# Side-chain edits in a minibinder designed against a Lactobacillales acetyltransferase

The target was an acetyltransferase from Lactobacillales.

Target sequence: MIKKISQMTHTQLDRLMVIWLNSNSDAHEFIGQDYWKSHEVEVRAALPNAEIYVYETEDEILGFIGLIDNYIAGLFVDKAYRGLGIGRQLLAEAKKEKDDLQLQVFVKNTQAVTFYQSQDFAILTTQLDEKTNETELVMTWVKK

Starting minibinder sequence: SEQEKEEALANELIEYLKEKGYSLIEALLIALAEWKKYKRLAEETGSPRARRIAKVLFIAVKKLFKEILMSAKSI

The two are predicted to dock like this:
Amino acid sequence: MIKKISQMTHTQLDRLMVIWLNSNSDAHEFIGQDYWKSHEVEVRAALPNAEIYVYETEDEILGFIGLIDNYIAGLFVDKAYRGLGIGRQLLAEAKKEKDDLQLQVFVKNTQAVTFYQSQDFAILTTQLDEKTNETELVMTWVKK
Amino acid sequence: SEQEKEEALANELIEYLKEKGYSLIEALLIALAEWKKYKRLAEETGSPRARRIAKVLFIAVKKLFKEILMSAKSI
């Protein structure tokens, strides 16, 4: 079930942080746990300032999408529950709320690029992420 | 181009906030508050200046959120 969080509880935020941390640990195996913990404080402070929709079963959040107006700041699914359509459902909820959506994804993250293209996102442009010196796609979806 | 000018102004704002000693999260919260203010002003008045300021602030918000979240997008 998809739910919008209006007043994020400490327990809800703790769960979102676990999903965020595990998603990044997977992508960056050689980076120690201390590195991600050093970022946790900033992410924990930032998440309540986004429009958050969660996919929830009974008493557990399995994924979330964070929006700032039409910008997707992040879409995260618990890795144990990937491939079950949770990301698609979270995106579908965002599509109900907005006339268009925009996000950025690294070109090298081919799995994410393929996923967003399957969800009717199109490549708008490319850009260089100056911090990483990696090429990103700016992708957009427009409601028909 | 106008987009390049807006990007440059957003970068200048972010650098200004960092030079003032604000952390990434503090800079984000400032940019968010100002963006909401100018977005509302543009909607209420139709002011082209407020609309342009809101665009620059939104770019700054996106850049700061991205930096904090490290651009990791799960599937």

All structures and outcomes described here were computed rather than measured, and they remain unverified predictions.

1. Benchmarked against the starting design, the K73D candidate ranked higher for predicted binding. In the binder's C-terminal loop, Lys73 had lain against target Ala73 and Gly74 and hydrogen-bonded to the Ala73 backbone. Asp73 instead hydrogen-bonded to target Tyr116 and made a backbone hydrogen bond to Asn109. Next to it, binder Ser74 gained hydrogen bonds to target Ser23 and the Val77 backbone, while binder Ile68 gained a backbone hydrogen bond to target His39. Binder Leu69 lost its packing on target Val43, and Met70 lost its packing on Tyr35 and Trp36. A short carboxylate can accept hydrogen bonds close to the main chain, and it probably seated the loop well enough to outweigh those losses. This candidate became the parent.

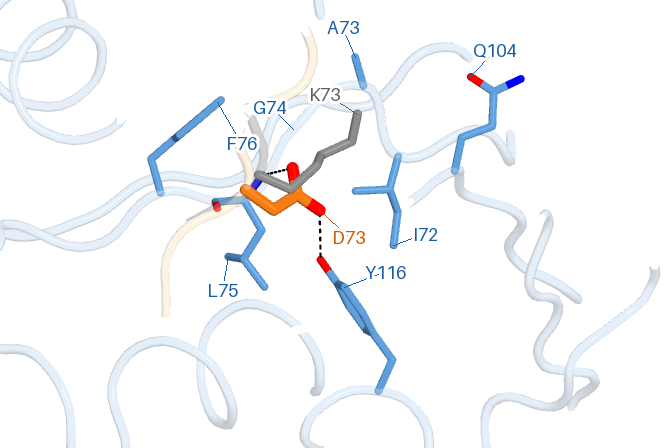
The K73D edit near target Ala73, Gly74, Leu75 and Tyr116, with the old side chain in gray, the new one in orange and target residues in blue. The close-ups each come from a single predicted structure, whose polar contacts are dashed; the description keeps to bonds found in a majority of the models.

2. For E67D and L69S together, the finding was that predicted binding deteriorated sharply. Both edits lay at the end of the binder's third helix. Asp67 stayed against target Lys131 and formed a salt bridge with it. Leu69 had packed on target Ala73 and made a backbone hydrogen bond to Trp20, whereas Ser69 only grazed Trp20. The binder also lost its hydrogen bonds to target His39 and Ser23, along with the packing of Met70 on His39. Placing a small polar group at a hydrophobic site was the likelier cause, although the edits were not separated. Neither was kept.

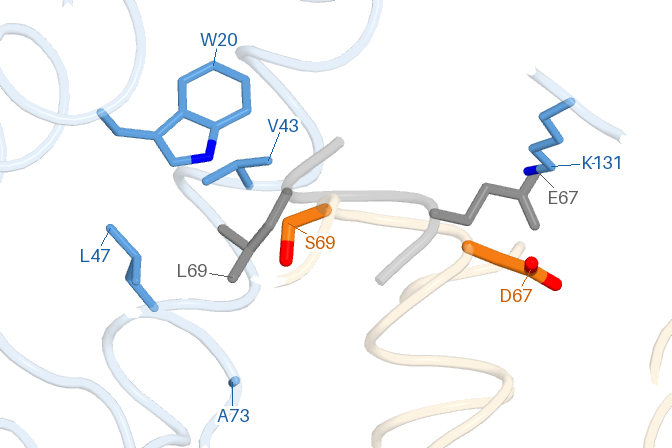
The L69S and E67D edits with target Trp20, Val43, Leu47, Ala73 and Lys131.

3. The effect of I25K and M70N on predicted binding, judged against the parent, was a reduction. Ile25, in the binder's second helix, had covered target Glu42, Ala45 and Ala46, but Lys25 packed only on Ala45. In the loop, Met70 had rested on target Ile31 and His39, while Asn70 lay against Tyr35 and Trp36 and hydrogen-bonded to the tyrosine. Binder Leu69 lost its backbone hydrogen bond to target Trp20, and new contacts with target Asn24, Val43 and Ala46 did not make up the difference. Both edits exchanged a hydrophobic side chain for a polar one, so either could have contributed. The parent was retained.

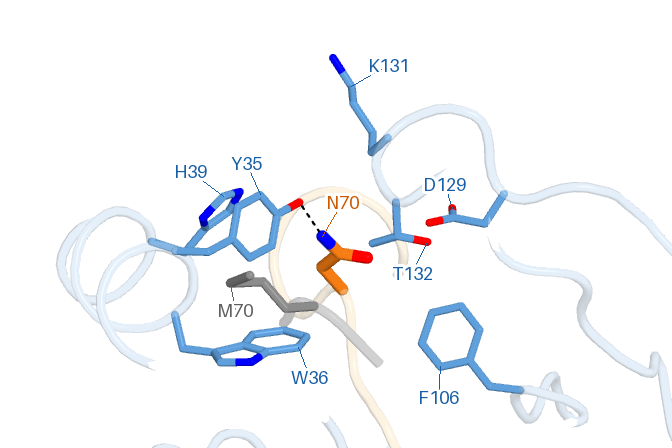
The M70N edit with target Tyr35, Trp36 and His39 among the surrounding residues.

4. With L41E, predicted affinity held at about the parent's level. This position in the binder's second helix made no lasting contact with the target as either leucine or glutamate, and the only change at the interface was that binder Met70 came to pack on target Trp36. The new charge was presumably too far from the target to matter. The edit was not carried forward.

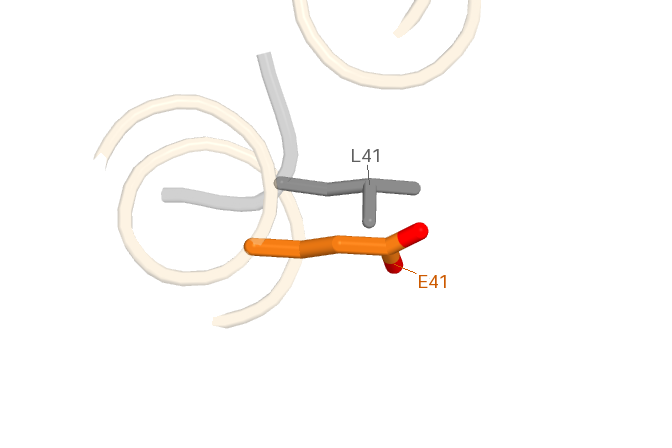
The L41E edit, with no target residue near enough to be drawn.

5. Compared with the parent, the M70A candidate ranked about equally for predicted binding. The methionine's contacts with target Ile31 and His39 gave way to packing of the alanine on Tyr35 and Trp36, and binder Leu69 regained contact with target Val43. A long side chain therefore seemed dispensable at this loop position, perhaps because a small one could settle against the nearby aromatic rings. That tolerance cast some suspicion on I25K in candidate 3, though alanine could not show how asparagine would behave. The parent kept Met70.

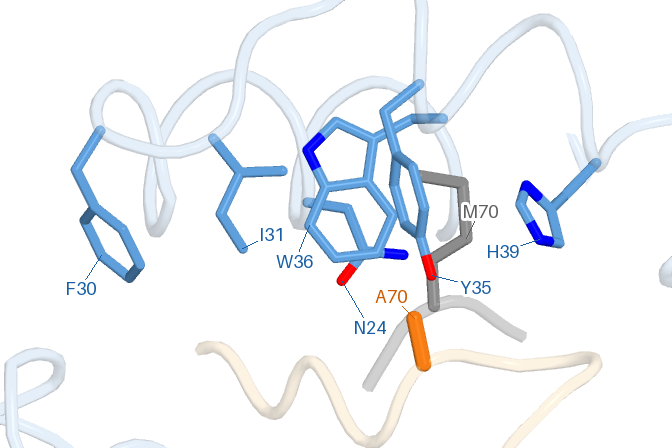
The M70A edit with target Ile31, Tyr35, Trp36 and His39.

6. The result for A33G and A72E was that predicted binding improved. Position 33, in the binder's second helix, had no stable target contact before or after the edit. In the loop, Ala72 had only brushed target Asn24 and Phe76, whereas Glu72 packed on Phe106. Binder Asp73 also gained packing on target Gly74 and Leu75, while Lys66 lost its contact with Gln104. The methylene groups of glutamate can lie against an aromatic ring while leaving the charge exposed, which made A72E the more plausible source of the gain. Neither edit was tested alone, however, and both passed into the new parent.

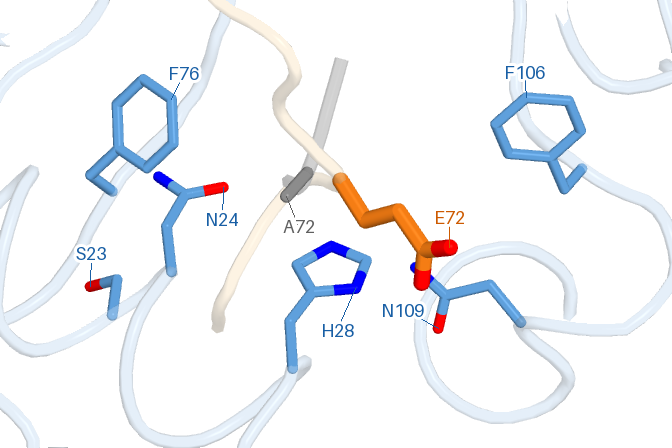
The A72E edit with target Asn24, His28, Phe76, Phe106 and Asn109.

7. Relative to this parent, the effect of L69A and E72Q on predicted binding was a large reduction. Binder Gln72 preserved the packing on target Phe106 and added a hydrogen bond to its backbone. Ala69, however, made only glancing contact with target Trp20, Trp36 and Val43, giving up the leucine's packing on Ala73 and its backbone hydrogen bond to Trp20. The hydrogen bonds from binder Ile68 to target His39 and from binder Ser74 to target Ser23 disappeared, as they had in candidate 2. This repetition suggested that bulk at position 69 helped hold the neighbouring residues in place, although the loss of charge at 72 may also have counted. Both edits were discarded.

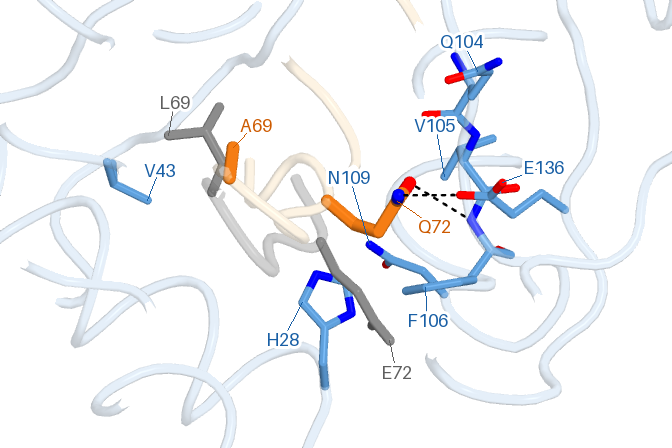
The E72Q and L69A edits with target Val43, Val105, Phe106 and Asn109.

8. After A10G and K55A, predicted affinity was essentially unchanged. The positions lay in the binder's first and third helices, respectively, and neither engaged the target consistently in its old or new form. Glycine generally weakens a helix and alanine favors one, but no such effect was evident in the combined outcome. The parent stayed as it was.

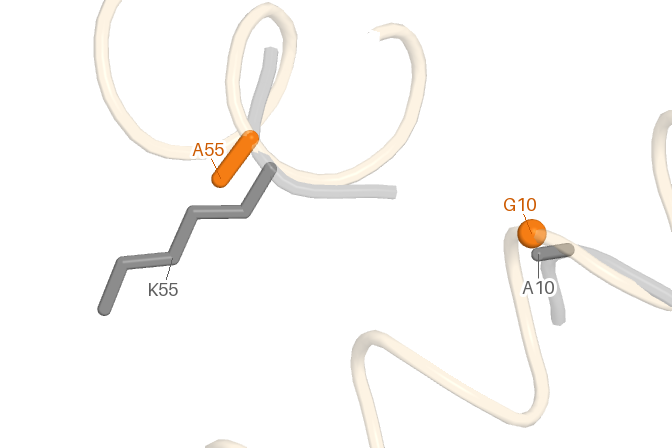
The A10G and K55A edits, with no target residue within drawing range.

9. Set against the parent, the candidate carrying F65L and I68V ranked far lower for predicted binding. Both edits trimmed hydrophobic side chains on the binder's third helix. Phe65 had spanned target Ala46, Ala50 and Ile68, whereas Leu65 shifted to Tyr71 and Ala73. Binder Val68 kept the backbone hydrogen bond to target His39 and the packing on Glu42 and Val43, but no longer reached Ala46. Binder Glu67 gained a backbone hydrogen bond to target His39, and Leu69 gained packing on Val43. Since both edited residues had withdrawn from target Ala46, poorer coverage of that nonpolar patch was a reasonable explanation, though their shares could not be assigned. Neither edit was adopted.

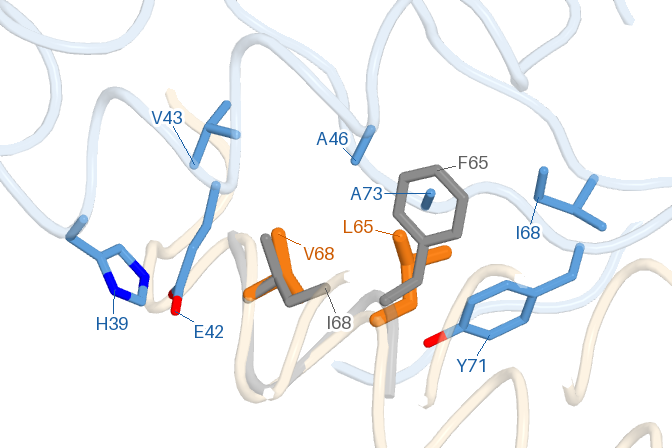
The I68V and F65L edits with target Glu42, Val43, Ala46, Ile68, Tyr71 and Ala73.

10. For I25M, the outcome was that predicted binding weakened. Methionine in the binder's second helix packed on target Ala45 and Ala46 just as isoleucine had, so the contacts did not explain the decline. One possibility, consistent with the lysine in candidate 3, was that a compact, branched side chain suited this shallow surface better than a long, flexible one. The parent kept Ile25.

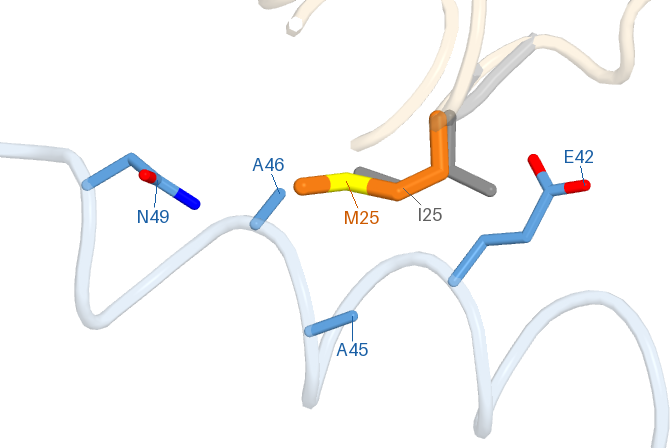
The I25M edit with target Glu42, Ala45, Ala46 and Asn49.

11. The effect of F65R and I75L, judged against the parent, was a steep fall in predicted binding. The candidate could not be placed reliably on the target, so no new contacts could be described. In the parent, Phe65 had packed on target Ala46, Ala50 and Ile68, and the terminal Ile75 on target Leu75, Ala112 and Phe115. Introducing a charge against a nonpolar patch seemed more disruptive than exchanging isoleucine for its isomer, but this pairing could not establish that. Both edits were dropped.

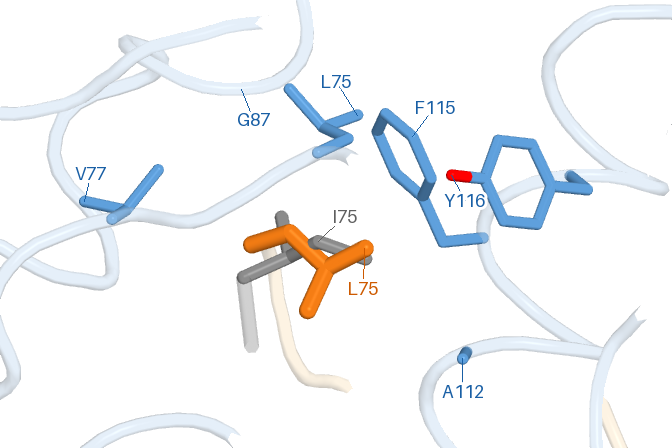
The I75L edit with target Leu75, Val77, Ala112, Phe115 and Tyr116.

12. Following E72D, predicted affinity remained about the same. The shorter acid in the binder's loop still packed on target Phe106, and it also lay against Asn109 and hydrogen-bonded to it. Binder Phe65 gained contact with target Ala73. Either acidic side chain thus appeared adequate beside Phe106, and the added hydrogen bond brought no evident benefit, possibly because it replaced bonds to water. Glu72 was retained.

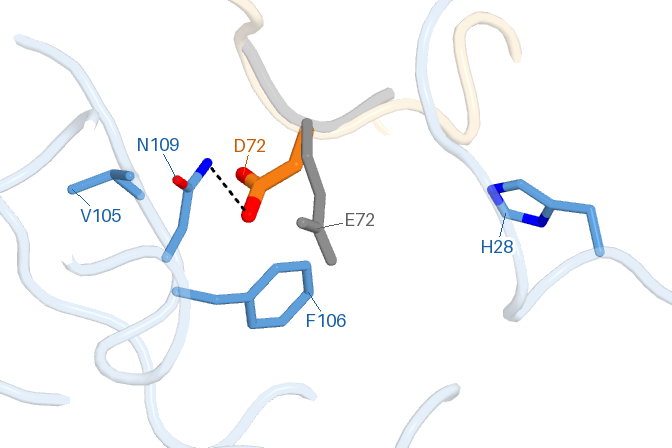
The E72D edit with target His28, Val105, Phe106 and Asn109.

13. Benchmarked against the parent, the L24N candidate ranked about level for predicted binding. Leu24, in the binder's second helix, had packed on target Glu42, which Asn24 scarcely reached. A leucine resting against a charged surface residue probably contributed little, so this contact could be given up at little cost. The edit was not taken forward.

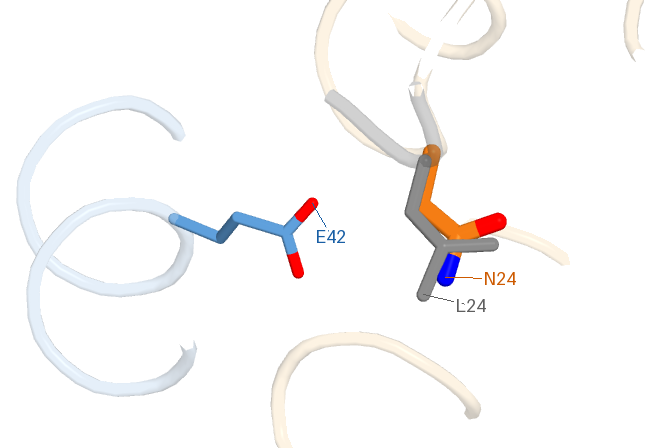
The L24N edit beside target Glu42.

14. With K66T and L69V combined, the finding was that predicted binding declined. Lys66, on the binder's third helix, had formed salt bridges with target Asp129 and Glu136, which Thr66 exchanged for a hydrogen bond to Tyr71. Binder Val69 kept the backbone hydrogen bond to target Trp20 and packed on that residue instead of Ala73, which binder Phe65 now contacted. The lost charge pairing and the shorter, branched side chain at 69 were both plausible causes. The decline was milder than in the candidates containing Ser69 or Ala69, although each had a different accompanying edit. The parent was unchanged.

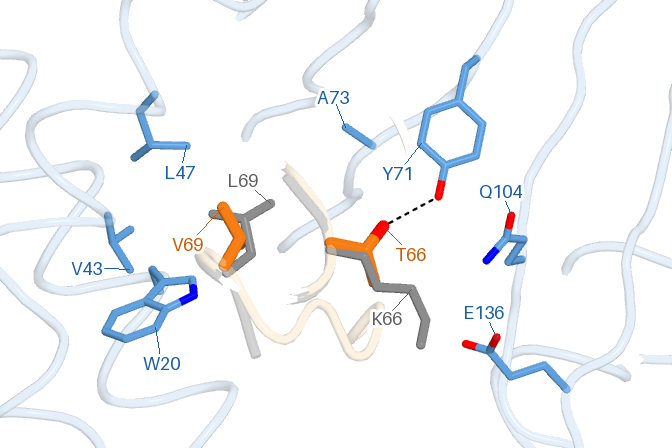
The L69V and K66T edits with target Trp20, Val43, Tyr71, Ala73 and Glu136.

15. The effect of L69Y on predicted binding, relative to the parent, was a marked reduction. Binder Tyr69 preserved the backbone hydrogen bond to target Trp20 and the packing on Ala73, and extended to Leu47, Gly74 and Phe76. Farther away, binder Trp35 lost its contact with target Ile68. The rigid ring may have been too large for the pocket, or its hydroxyl may have been buried without a partner. In either case, touching more of the target did not amount to a better fit, and the edit was rejected.

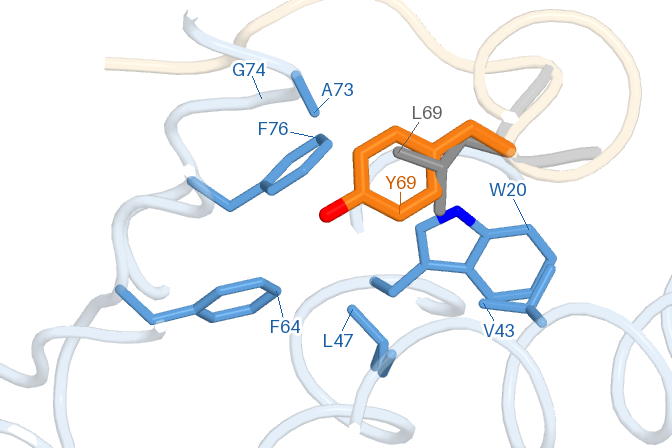
The L69Y edit with target Trp20, Leu47, Ala73, Gly74 and Phe76.

16. Under L69M, predicted affinity held close to that of the parent. Binder Met69 retained the backbone hydrogen bond to target Trp20 and packed on Trp20, Val43, Leu47 and Phe76. Target Ala73, previously touched by the leucine, was now contacted by binder Phe65. Methionine is close to leucine in volume and flexible enough to follow the walls of a pocket. Taken with the serine, alanine, valine and tyrosine variants, this suggested a site suited to a medium-sized, nonaromatic hydrophobic side chain. Leu69 remained in the parent.

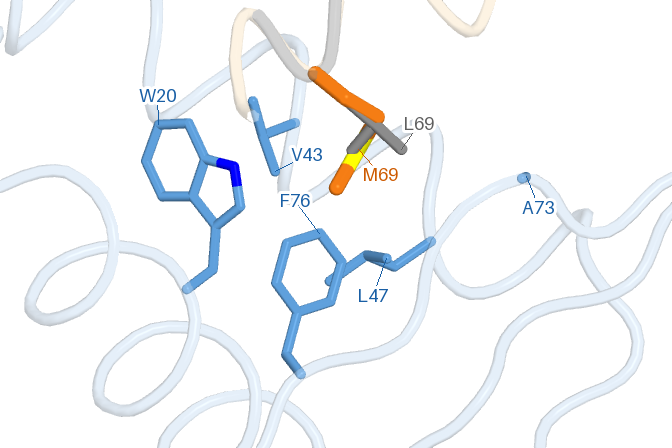
The L69M edit with target Trp20, Val43, Leu47, Ala73 and Phe76.

17. Compared with the parent, the candidate bearing I68D and D73N ranked much lower for predicted binding. Binder Ile68 had packed on target Glu42, Val43 and Ala46. Asp68 retained only the Glu42 contact, which brought negative charges together, and it lost the backbone hydrogen bond to His39. Binder Asn73 reproduced the aspartate's hydrogen bonds to target Leu75, Asn109 and Tyr116, though not its packing on Gly74. Binder Met70 left target His39, while Glu72 gained contact with Val105. Repulsion and lost packing at position 68 offered the clearer explanation, but a role for the charge at 73 could not be excluded. Neither edit was kept.

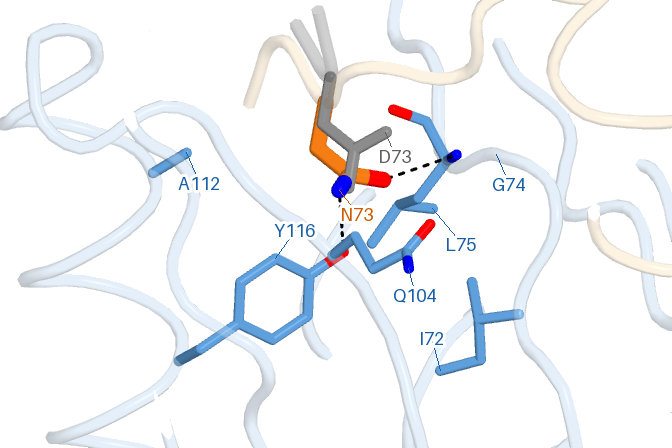
The D73N edit with target Gly74, Leu75, Gln104, Ala112 and Tyr116.

18. The result for V61Q was that predicted binding deteriorated severely. Val61, on the binder's third helix, had packed on target Ile68. Gln61 made only marginal contact with that residue, and binder Trp35 lost its packing on it as well. The valine appeared to belong to a hydrophobic cluster around target Ile68, where a longer, polar side chain could disturb its neighbours as well as its own contact. The parent kept Val61.

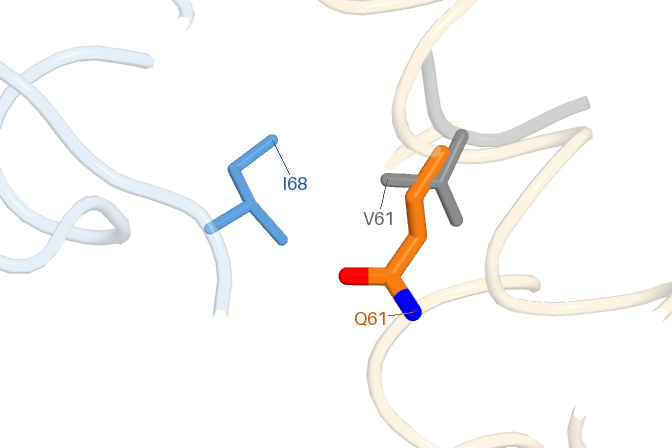
The V61Q edit beside target Ile68.

19. The effect of F65Q on predicted binding, judged against the parent, was a large loss. With the binder's phenyl ring removed from target Ala46, Ala50 and Ile68, no dependable bound arrangement was obtained. This single edit showed that changing position 65 was enough to undermine the modelled complex. Together with the leucine and arginine candidates, it suggested that the patch called for a large hydrophobic side chain. The edit was not adopted.

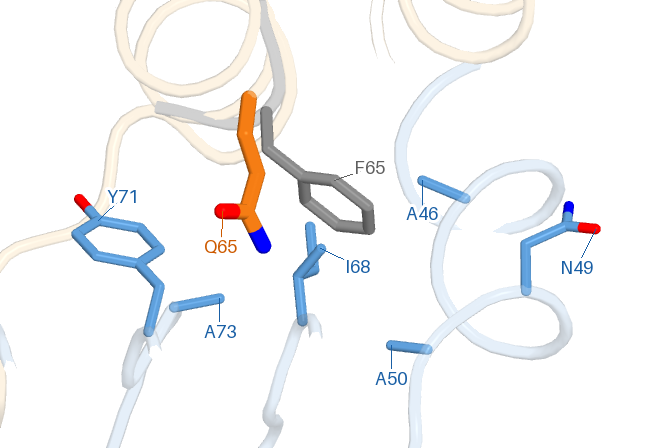
The F65Q edit with target Ala46, Asn49, Ala50, Ile68, Tyr71 and Ala73.

The best design overall was candidate 6, which carried A33G, A72E and K73D. It ranked far above the starting design for predicted binding, and its interface was modelled with confidence.

Final minibinder sequence: SEQEKEEALANELIEYLKEKGYSLIEALLIALGEWKKYKRLAEETGSPRARRIAKVLFIAVKKLFKEILMSEDSI

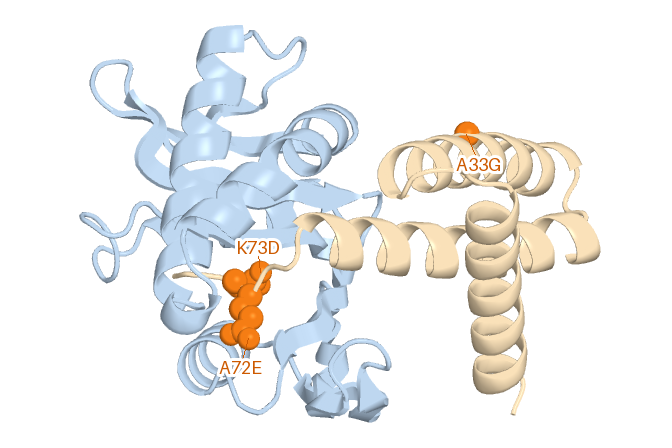
The whole final complex, with the target in pale blue, the binder in pale orange and the side chains that differ from the start as orange spheres.

The predictions favored a binder that paired a closely fitted hydrophobic helix with a hydrogen-bonding C-terminal loop. On the third helix, they favored phenylalanine at 65 over target Ala46, Ala50 and Ile68, valine at 61 against target Ile68, and leucine or methionine at 69 beside target Trp20. Binder Ile68 against target Val43 and Ala46, and binder Lys66 opposite target Asp129 and Glu136, also appeared worth preserving, although both were altered only in paired edits. On the second helix, isoleucine at 25 was preferred over target Ala45 and Ala46.

In the loop, the predictions favored aspartate over lysine at 73, where it hydrogen-bonded to target Tyr116, Asn109 and the Leu75 backbone, and either acidic residue served at 72 beside target Phe106. Binder Ser74 paired with the target's strand, and Ile75 rested on target Leu75, Ala112 and Phe115, though neither was tested alone. Binder positions 10, 24, 41, 55 and 70 tolerated the neutral-scoring changes made there. The features to avoid, according to the predictions, were polar side chains at 61 or 65, a small residue or a tyrosine at 69, a long flexible residue at 25, and probably a negative charge at 68 facing target Glu42.